The target is an L,D-TPase catalytic domain-containing protein from Siphonobacter.

Target sequence: MRKLAFLLLIWSTAVQAQTLDTQQLLVVTTPTLTSVTGTLRTYEWNQIQQQWKQARPPQAVVVGKNGLAWDRKHPLASPPYKQEGDGKAPAGVFRLGTAFGTESKPAALHWPYVQTNRSCFCVDDARSRHYNQLVHTDSVRKDWTSAERMFIPDYKYGLVLAYNTDSPQAGAGSCIFMHLWENPTHGTAGCTAMTETDMLSILRWLDPVKKPLLIQMPEPDYDRLKRLYALPE

Starting minibinder: MTLRELFNEMLDKIQDTPAEDPDKAREYIAELGDWLKDNLEDPEFRNFVRIQLDRYHRHNPKYSEEVNKILSML

A model of the two together, with the target as the first chain:
């Protein structure tokens, strides 16, 4: 009697599909973990039709020069896990942080934007209290021996990925963005890169109310994730 | 001054060189390479240098030849 009631409770929980709490998805897929080139697709939830709709045409991106490595916090993650300096972009599901750029805030942006200058850095020293954060050196005391310059041409426009930002783990990787590429054949040191036109189109499309998420992973892994969540093709 | 701090100052000098003076940037990259020849005994420092130069290289492909020469020592 008690065992049968327990099994029935298990079955009732298996009936419902899980959903991600978002109305805007960015989906980056690569053919394999070691692929440098990928495709970014964008989707918006249509509340009336109760389905995902493609929001923008698919576009090319590059990821790390050594491909992708899993965020070890992702429930479907397997080795290799992302580490500092591995030349790999993170695979997983990520919230988006602030947009940034060397230029004044573009018109029609609903997303938070920080204009950078020569005093802007992203701290990649795990010993710093500012590890994996954007800083202005005018506003904080320097306690790091390493930081990335934010005032460079490839960061004319960009977007922070919330990788290793909540309770950051030392050595797991830091300062991960979407930004511009100079060349569509060159992988990054750990970011995802695209054309200026595409980056601006994404930034203008992002809406904080819609809680946008990035899904970035090899295509076979995205196919598995679709079965766990009601995700678009 | 620590080895990391000295490295960072040399890399800053490279990055502060105007885009219009690429020969000066190449000169500073060569100076960095020469300094590194005598300062790569510590494996942790060597890995730090590799990470910093790989990032610099990815954002500055026009100096790829000069930077790859240094990376080959690491």
């Amino acid at each position: 009697m008690r065992k049968l009631a327990f099994l029935l409770l298990i079955w009732s929980t298996a009936v419902q599909a899980q959903t991600l709490d978002t109305q805007q998805l960015l989906v980056v897929t690569t053919p394999t973990l070691t692929s440098v080139t990928g495709t970014l697709r964008t989707y918006e939830w249509n509340q009336i039709q109760q389905q995902w709709k493609q929001a923008r045409p698919p576009q090319a991106v590059v990821v790390g020069k050594n491909g992708l490595a899993w965020d070890r916090k992702h429930p479907l993650a397997s080795p290799p896990y992302k580490q500092e300096g591995d030349g790999k972009a993170p695979a997983g599901v990520f919230r988006l942080g602030t947009a940034f750029g060397t230029e004044s805030k573009p018109a029609a942006l609903h997303w938070p934007y920080v204009q950078t200058n020569r005093s802007c850095f992203c701290v990649d020293d795990a010993r710093s209290r500012h590890y994996n954060q954007l800083v202005h050196t005018d506003s904080v005391r320097k306690d790091w021996t390493s930081a990335e310059r934010m005032f460079i041409p490839d960061y004319k426009y960009g977007l922070v990925l919330a990788y290793n930002t909540d309770s950051p783990q030392a050595g797991a990787g830091s300062c991960i963005f979407m930004h511009l590429w100079e060349n569509p054949t060159h992988g990054t040191a750990g970011c995802t890169a695209m054309t200026e036109t595409d980056m601006l189109s994404i930034l203008r499309w992002l809406d904080p109310v819609k809680k946008p998420l990035l899904i970035q992973m090899p295509e076979p892994d995205y196919d598995r994730l679709k079965r766990l969540y009601a995700l678009p093709e | 001054m620590t080895l990391r701090e000295l490295f960072n100052e040399m890399l800053d000098k490279i990055q502060d060189t105007p885009a219009e003076d690429p020969d000066k940037a190449r000169e500073y990259i060569a100076e960095l390479g020469d300094w590194l020849k005598d300062n790569l005994e510590d494996p942790e420092f060597r890995n730090f240098v590799r990470i910093q130069l790989d990032r610099y290289h990815r954002h500055n492909p026009k100096y790829s030849e000069e930077v790859n020469k240094i990376l080959s020592m690491l």

All structures and outcomes here come from comparing computed models, not from measurements.

The first variant makes the replacement L6→Q in the binder's helix 1, where leucine has no lasting target contact. Its predicted effect on binding is a large improvement, and it becomes the baseline. Q6 makes no lasting contact either, so the contacts do not explain the gain.

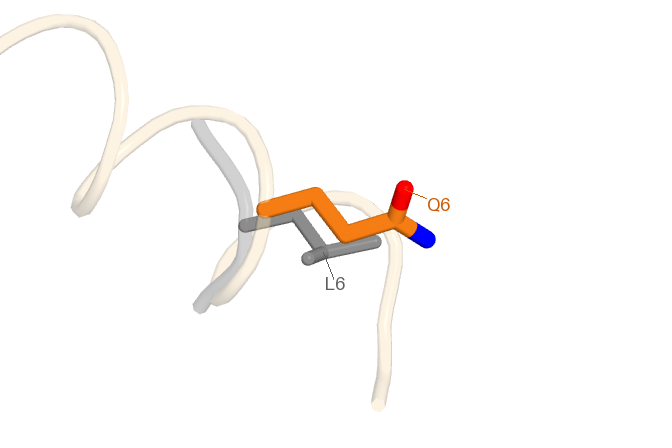
L6→Q, with the old side chain gray and the new one orange; target residues, blue in close-ups, are too distant to appear. Throughout, dashed lines are the polar contacts of just the one model drawn; only those that persist from model to model count as bonds in the text.

D12→E lengthens a helix 1 acid that pairs with target R149, while R50→F replaces a helix 3 arginine that hydrogen-bonds to the backbone of target G85. Should both be adopted, the target is expected to be held far more weakly. No reliable pose emerges. Disturbing either polar contact could be responsible.

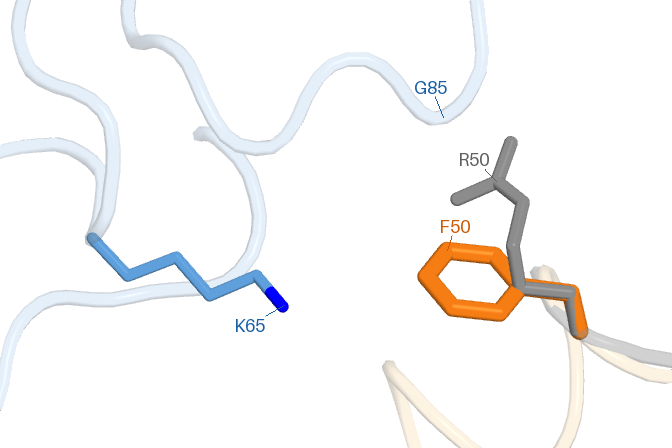
R50→F overlaid on the baseline pose, near target K65 and G85.

In helix 3, I51→S shrinks a residue resting on target G85, and R55→D reverses a charge paired with target D124 and E148. The prediction is strongly unfavorable, and the binder cannot be placed with confidence. An acid facing two acids probably repels them, though lost packing at position 51 may contribute.

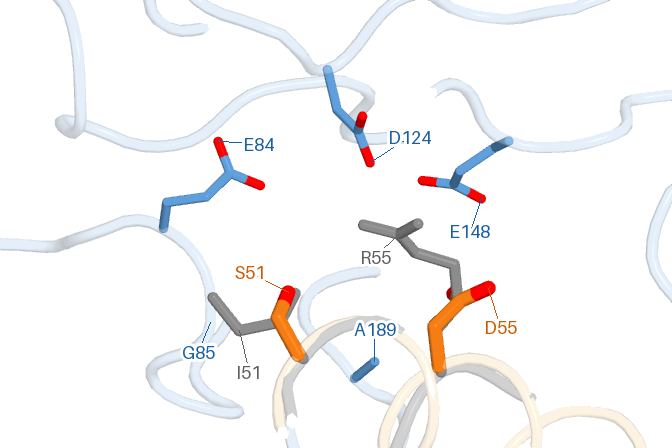
I51→S and R55→D on the baseline pose, near target E84, G85, D124 and E148.

D12→Y alone exchanges the partner of target R149 for an aromatic ring. Modelled binding deteriorates sharply, leaving no dependable pose. The likely cost is the salt bridge, which neutral tyrosine cannot form.

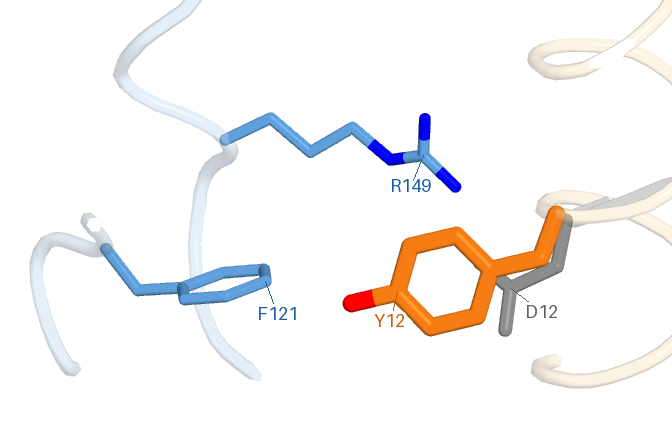
D12→Y on the baseline pose, beside target F121 and R149.

D12→L and D16→A make both helix 1 partners of target R149 nonpolar. The computed effect is a large reduction in binding, with the binder's placement uncertain. The arginine presumably needs a countercharge, though the two losses cannot be weighed separately.

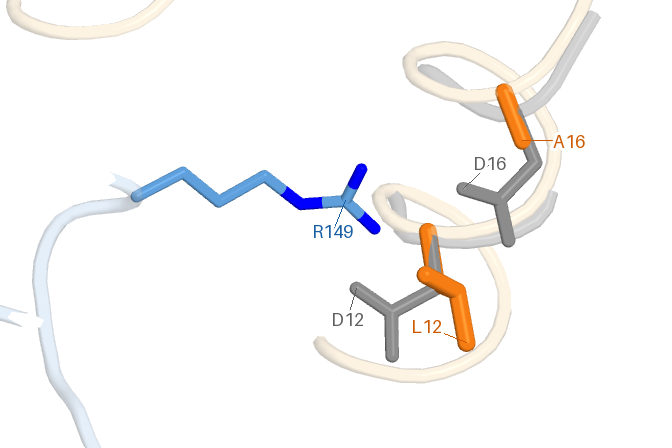
D12→L and D16→A on the baseline pose, beside target R149.

H59→D replaces a helix 3 histidine that lies against target I152, D154 and Y155 and hydrogen-bonds to the latter two. With it, the predicted hold on the target is far weaker, and no convincing complex forms. Aspartate probably fills the site poorly and repels D154.

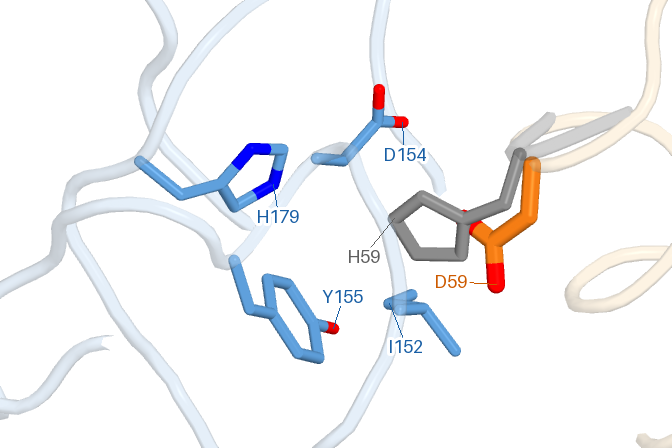
H59→D on the baseline pose, among target I152, D154, Y155 and H179.

H59→L puts a hydrophobic side chain in place of that same hydrogen-bonding ring. The prediction is strongly unfavorable, again without a trustworthy pose. Since leucine is uncharged, repulsion cannot explain both results, and histidine's shape and hydrogen bonds seem to matter.

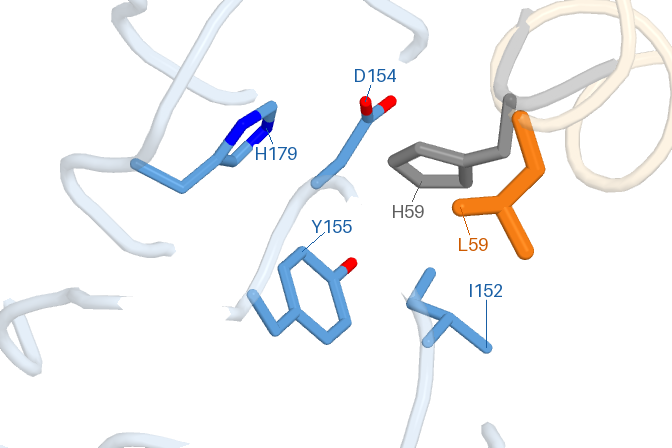
H59→L on the baseline pose, among target I152, D154, Y155 and H179.

R58→Y changes a helix 3 arginine that touches target K65, T188 and A189 and hydrogen-bonds to the G187 backbone. Modelled binding improves greatly, and this becomes the baseline. Y58 settles against target H179, G187 and T188. Its ring may fit this surface better, and removing a positive charge beside K65 may also help.

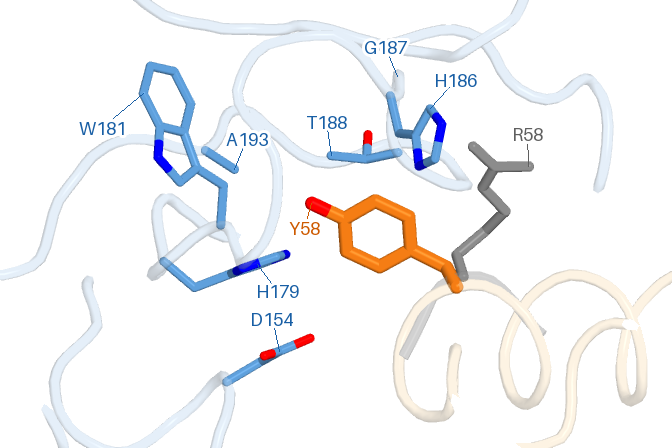
R58→Y, with target residues including H179, W181, G187 and T188.

N8→S shortens a helix 1 residue hydrogen-bonded to the backbone of target T145, and R55→K changes the partner of target D124 and E148. The predicted effect on binding is an improvement, so both join the baseline. S8 keeps the backbone bond, while K55 keeps both salt bridges and adds one to target E84. Elsewhere, binder E5 now touches T145 and binder Q52 hydrogen-bonds to D124. Fuller pairing with the acidic cluster is a plausible cause, but neither replacement is tested alone.

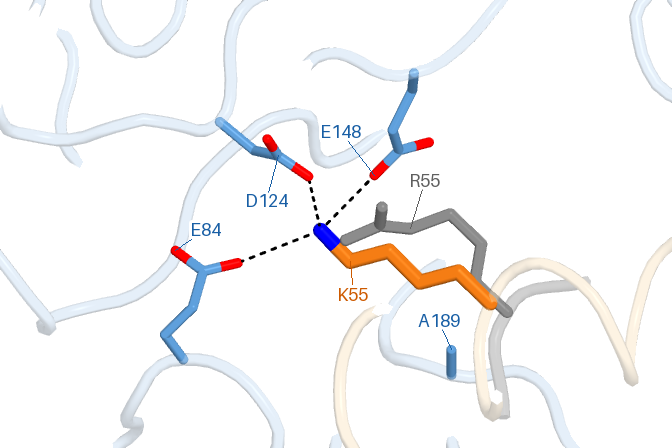
R55→K among target E84, D124, E148 and A189.

D16→P removes a salt bridge to target R149, and Y58→L removes the ring lying on target H179, G187 and T188. Should both be adopted, the expected grip is far weaker. P16 has no persistent contact and L58 touches only target A189, although binder P18 now meets target R118. The lost charge, the lost ring and proline's backbone constraint could each contribute.

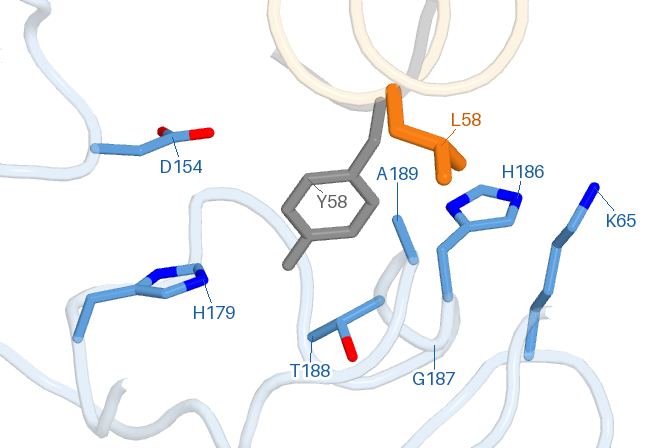
Y58→L, with target residues including H179, G187, T188 and A189.

Q15→E adds a charge to a helix 1 residue resting against target R149. The prediction shows essentially no effect, and the baseline keeps Q15. E15 retains the packing and gains a salt bridge to R149, perhaps a redundant one because binder D12 and D16 already engage that arginine.

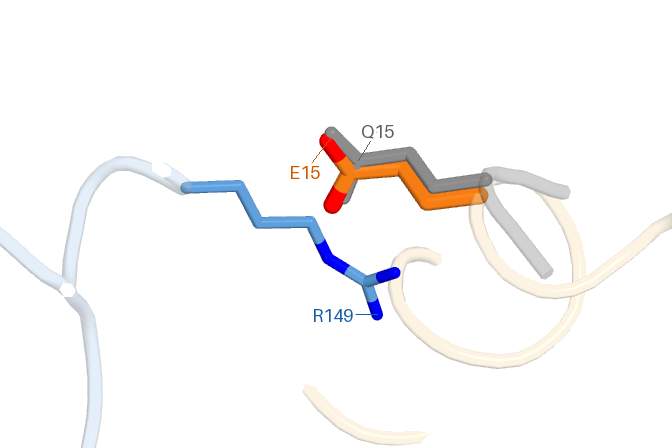
Q15→E beside target R149.

K55→F puts an aromatic ring where lysine pairs with target E84, D124 and E148. Computed binding deteriorates severely. F55 lies against target E148 and A189 but forms no salt bridges, which suggests that packing cannot substitute for positive charge here.

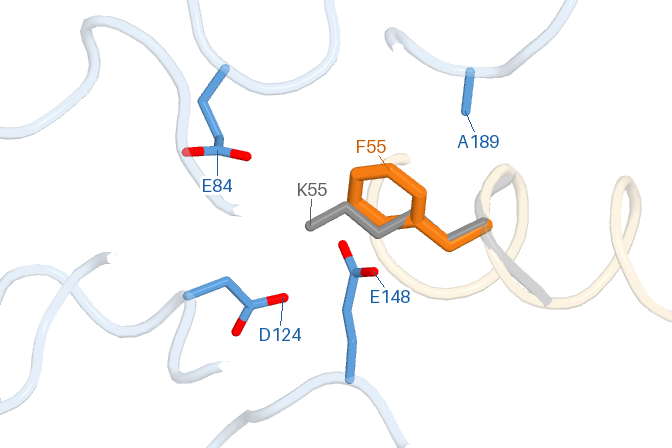
K55→F among target E84, D124, E148 and A189.

I29→L alters a helix 2 residue with no regular target contact, while Y58→F strips the hydroxyl from the ring on target H179, G187 and T188. The predicted effect on binding is a reduction. L29 still makes no regular contact, and F58 keeps G187 and T188 but trades H179 for target H186. The hydroxyl may help position the ring, though an effect of L29 on the binder's fold cannot be excluded.

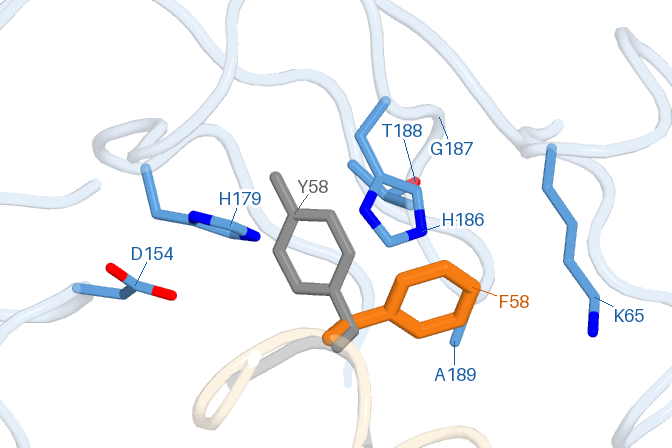
Y58→F, with target residues including H179, H186, G187 and T188.

D12→F and Q15→M replace a salt-bridge partner and a packing partner of target R149. With both in place, the target is expected to be held more weakly. F12 reaches target F121 and M15 stays against R149, but these contacts apparently do not repay the lost charge. The drop is milder than with D12→Y, possibly because this baseline is better anchored elsewhere or because M15 compensates.

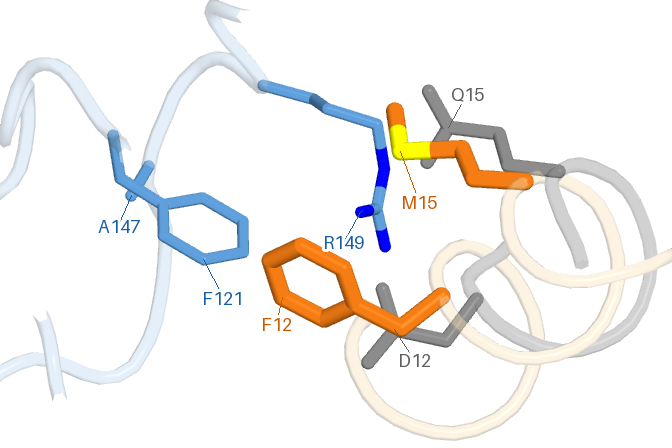
D12→F and Q15→M near target F121, A147 and R149.

Y58→D and H59→A remove neighboring rings, one on target H179, G187 and T188, the other on target I152, D154 and Y155. The prediction is strongly unfavorable. D58 touches target A189 and hydrogen-bonds to its backbone, while A59 only grazes I152. Both side chains are probably too small to cover this surface, although their shares of the loss are unknown.

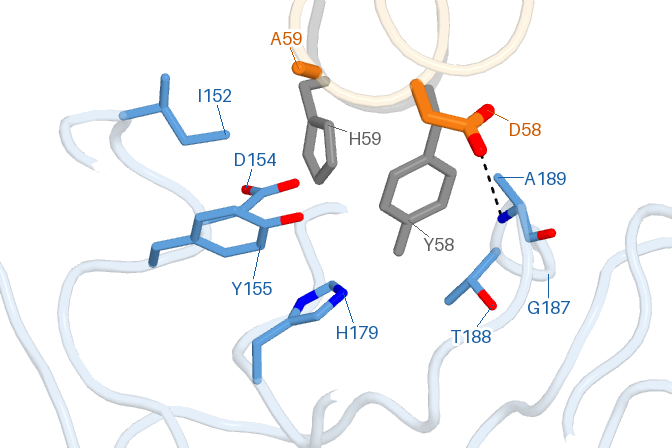
Y58→D and H59→A, with target residues including I152, D154, Y155, H179 and A189.

The best design overall carries L6→Q, N8→S, R55→K and R58→Y. It is predicted to bind far better than the start, with a confidently modelled interface.

Final sequence: MTLREQFSEMLDKIQDTPAEDPDKAREYIAELGDWLKDNLEDPEFRNFVRIQLDKYHYHNPKYSEEVNKILSML

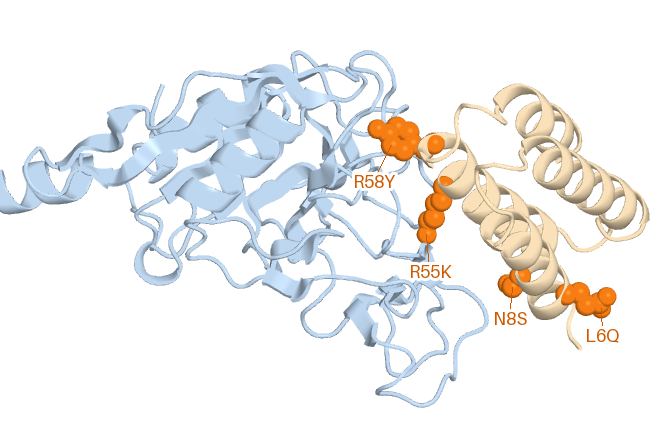
The final complex, with the target pale blue, the binder pale orange and side chains that differ from the start as orange spheres.

The predictions favor a binder that matches this target's charges and covers the adjoining surface with polar rings. On helix 3, position 55 needs a positive side chain for target E84, D124 and E148, with lysine in the best design. Position 58 does best as tyrosine against target H179, G187 and T188, and position 59 as histidine hydrogen-bonded to target D154 and Y155.

On helix 1, the models favor aspartates at 12 and 16 facing target R149, with firmer evidence for 12, since 16 never changes alone. Position 15 accepts glutamine or glutamate, serine at 8 suffices to reach the backbone of target T145, and glutamine is preferred to leucine at 6 for reasons the contacts leave open. The predictions argue against trading salt bridges for hydrophobic contacts, pointing acids at the target's acids, and replacing the rings at 58 and 59 with smaller or aliphatic side chains.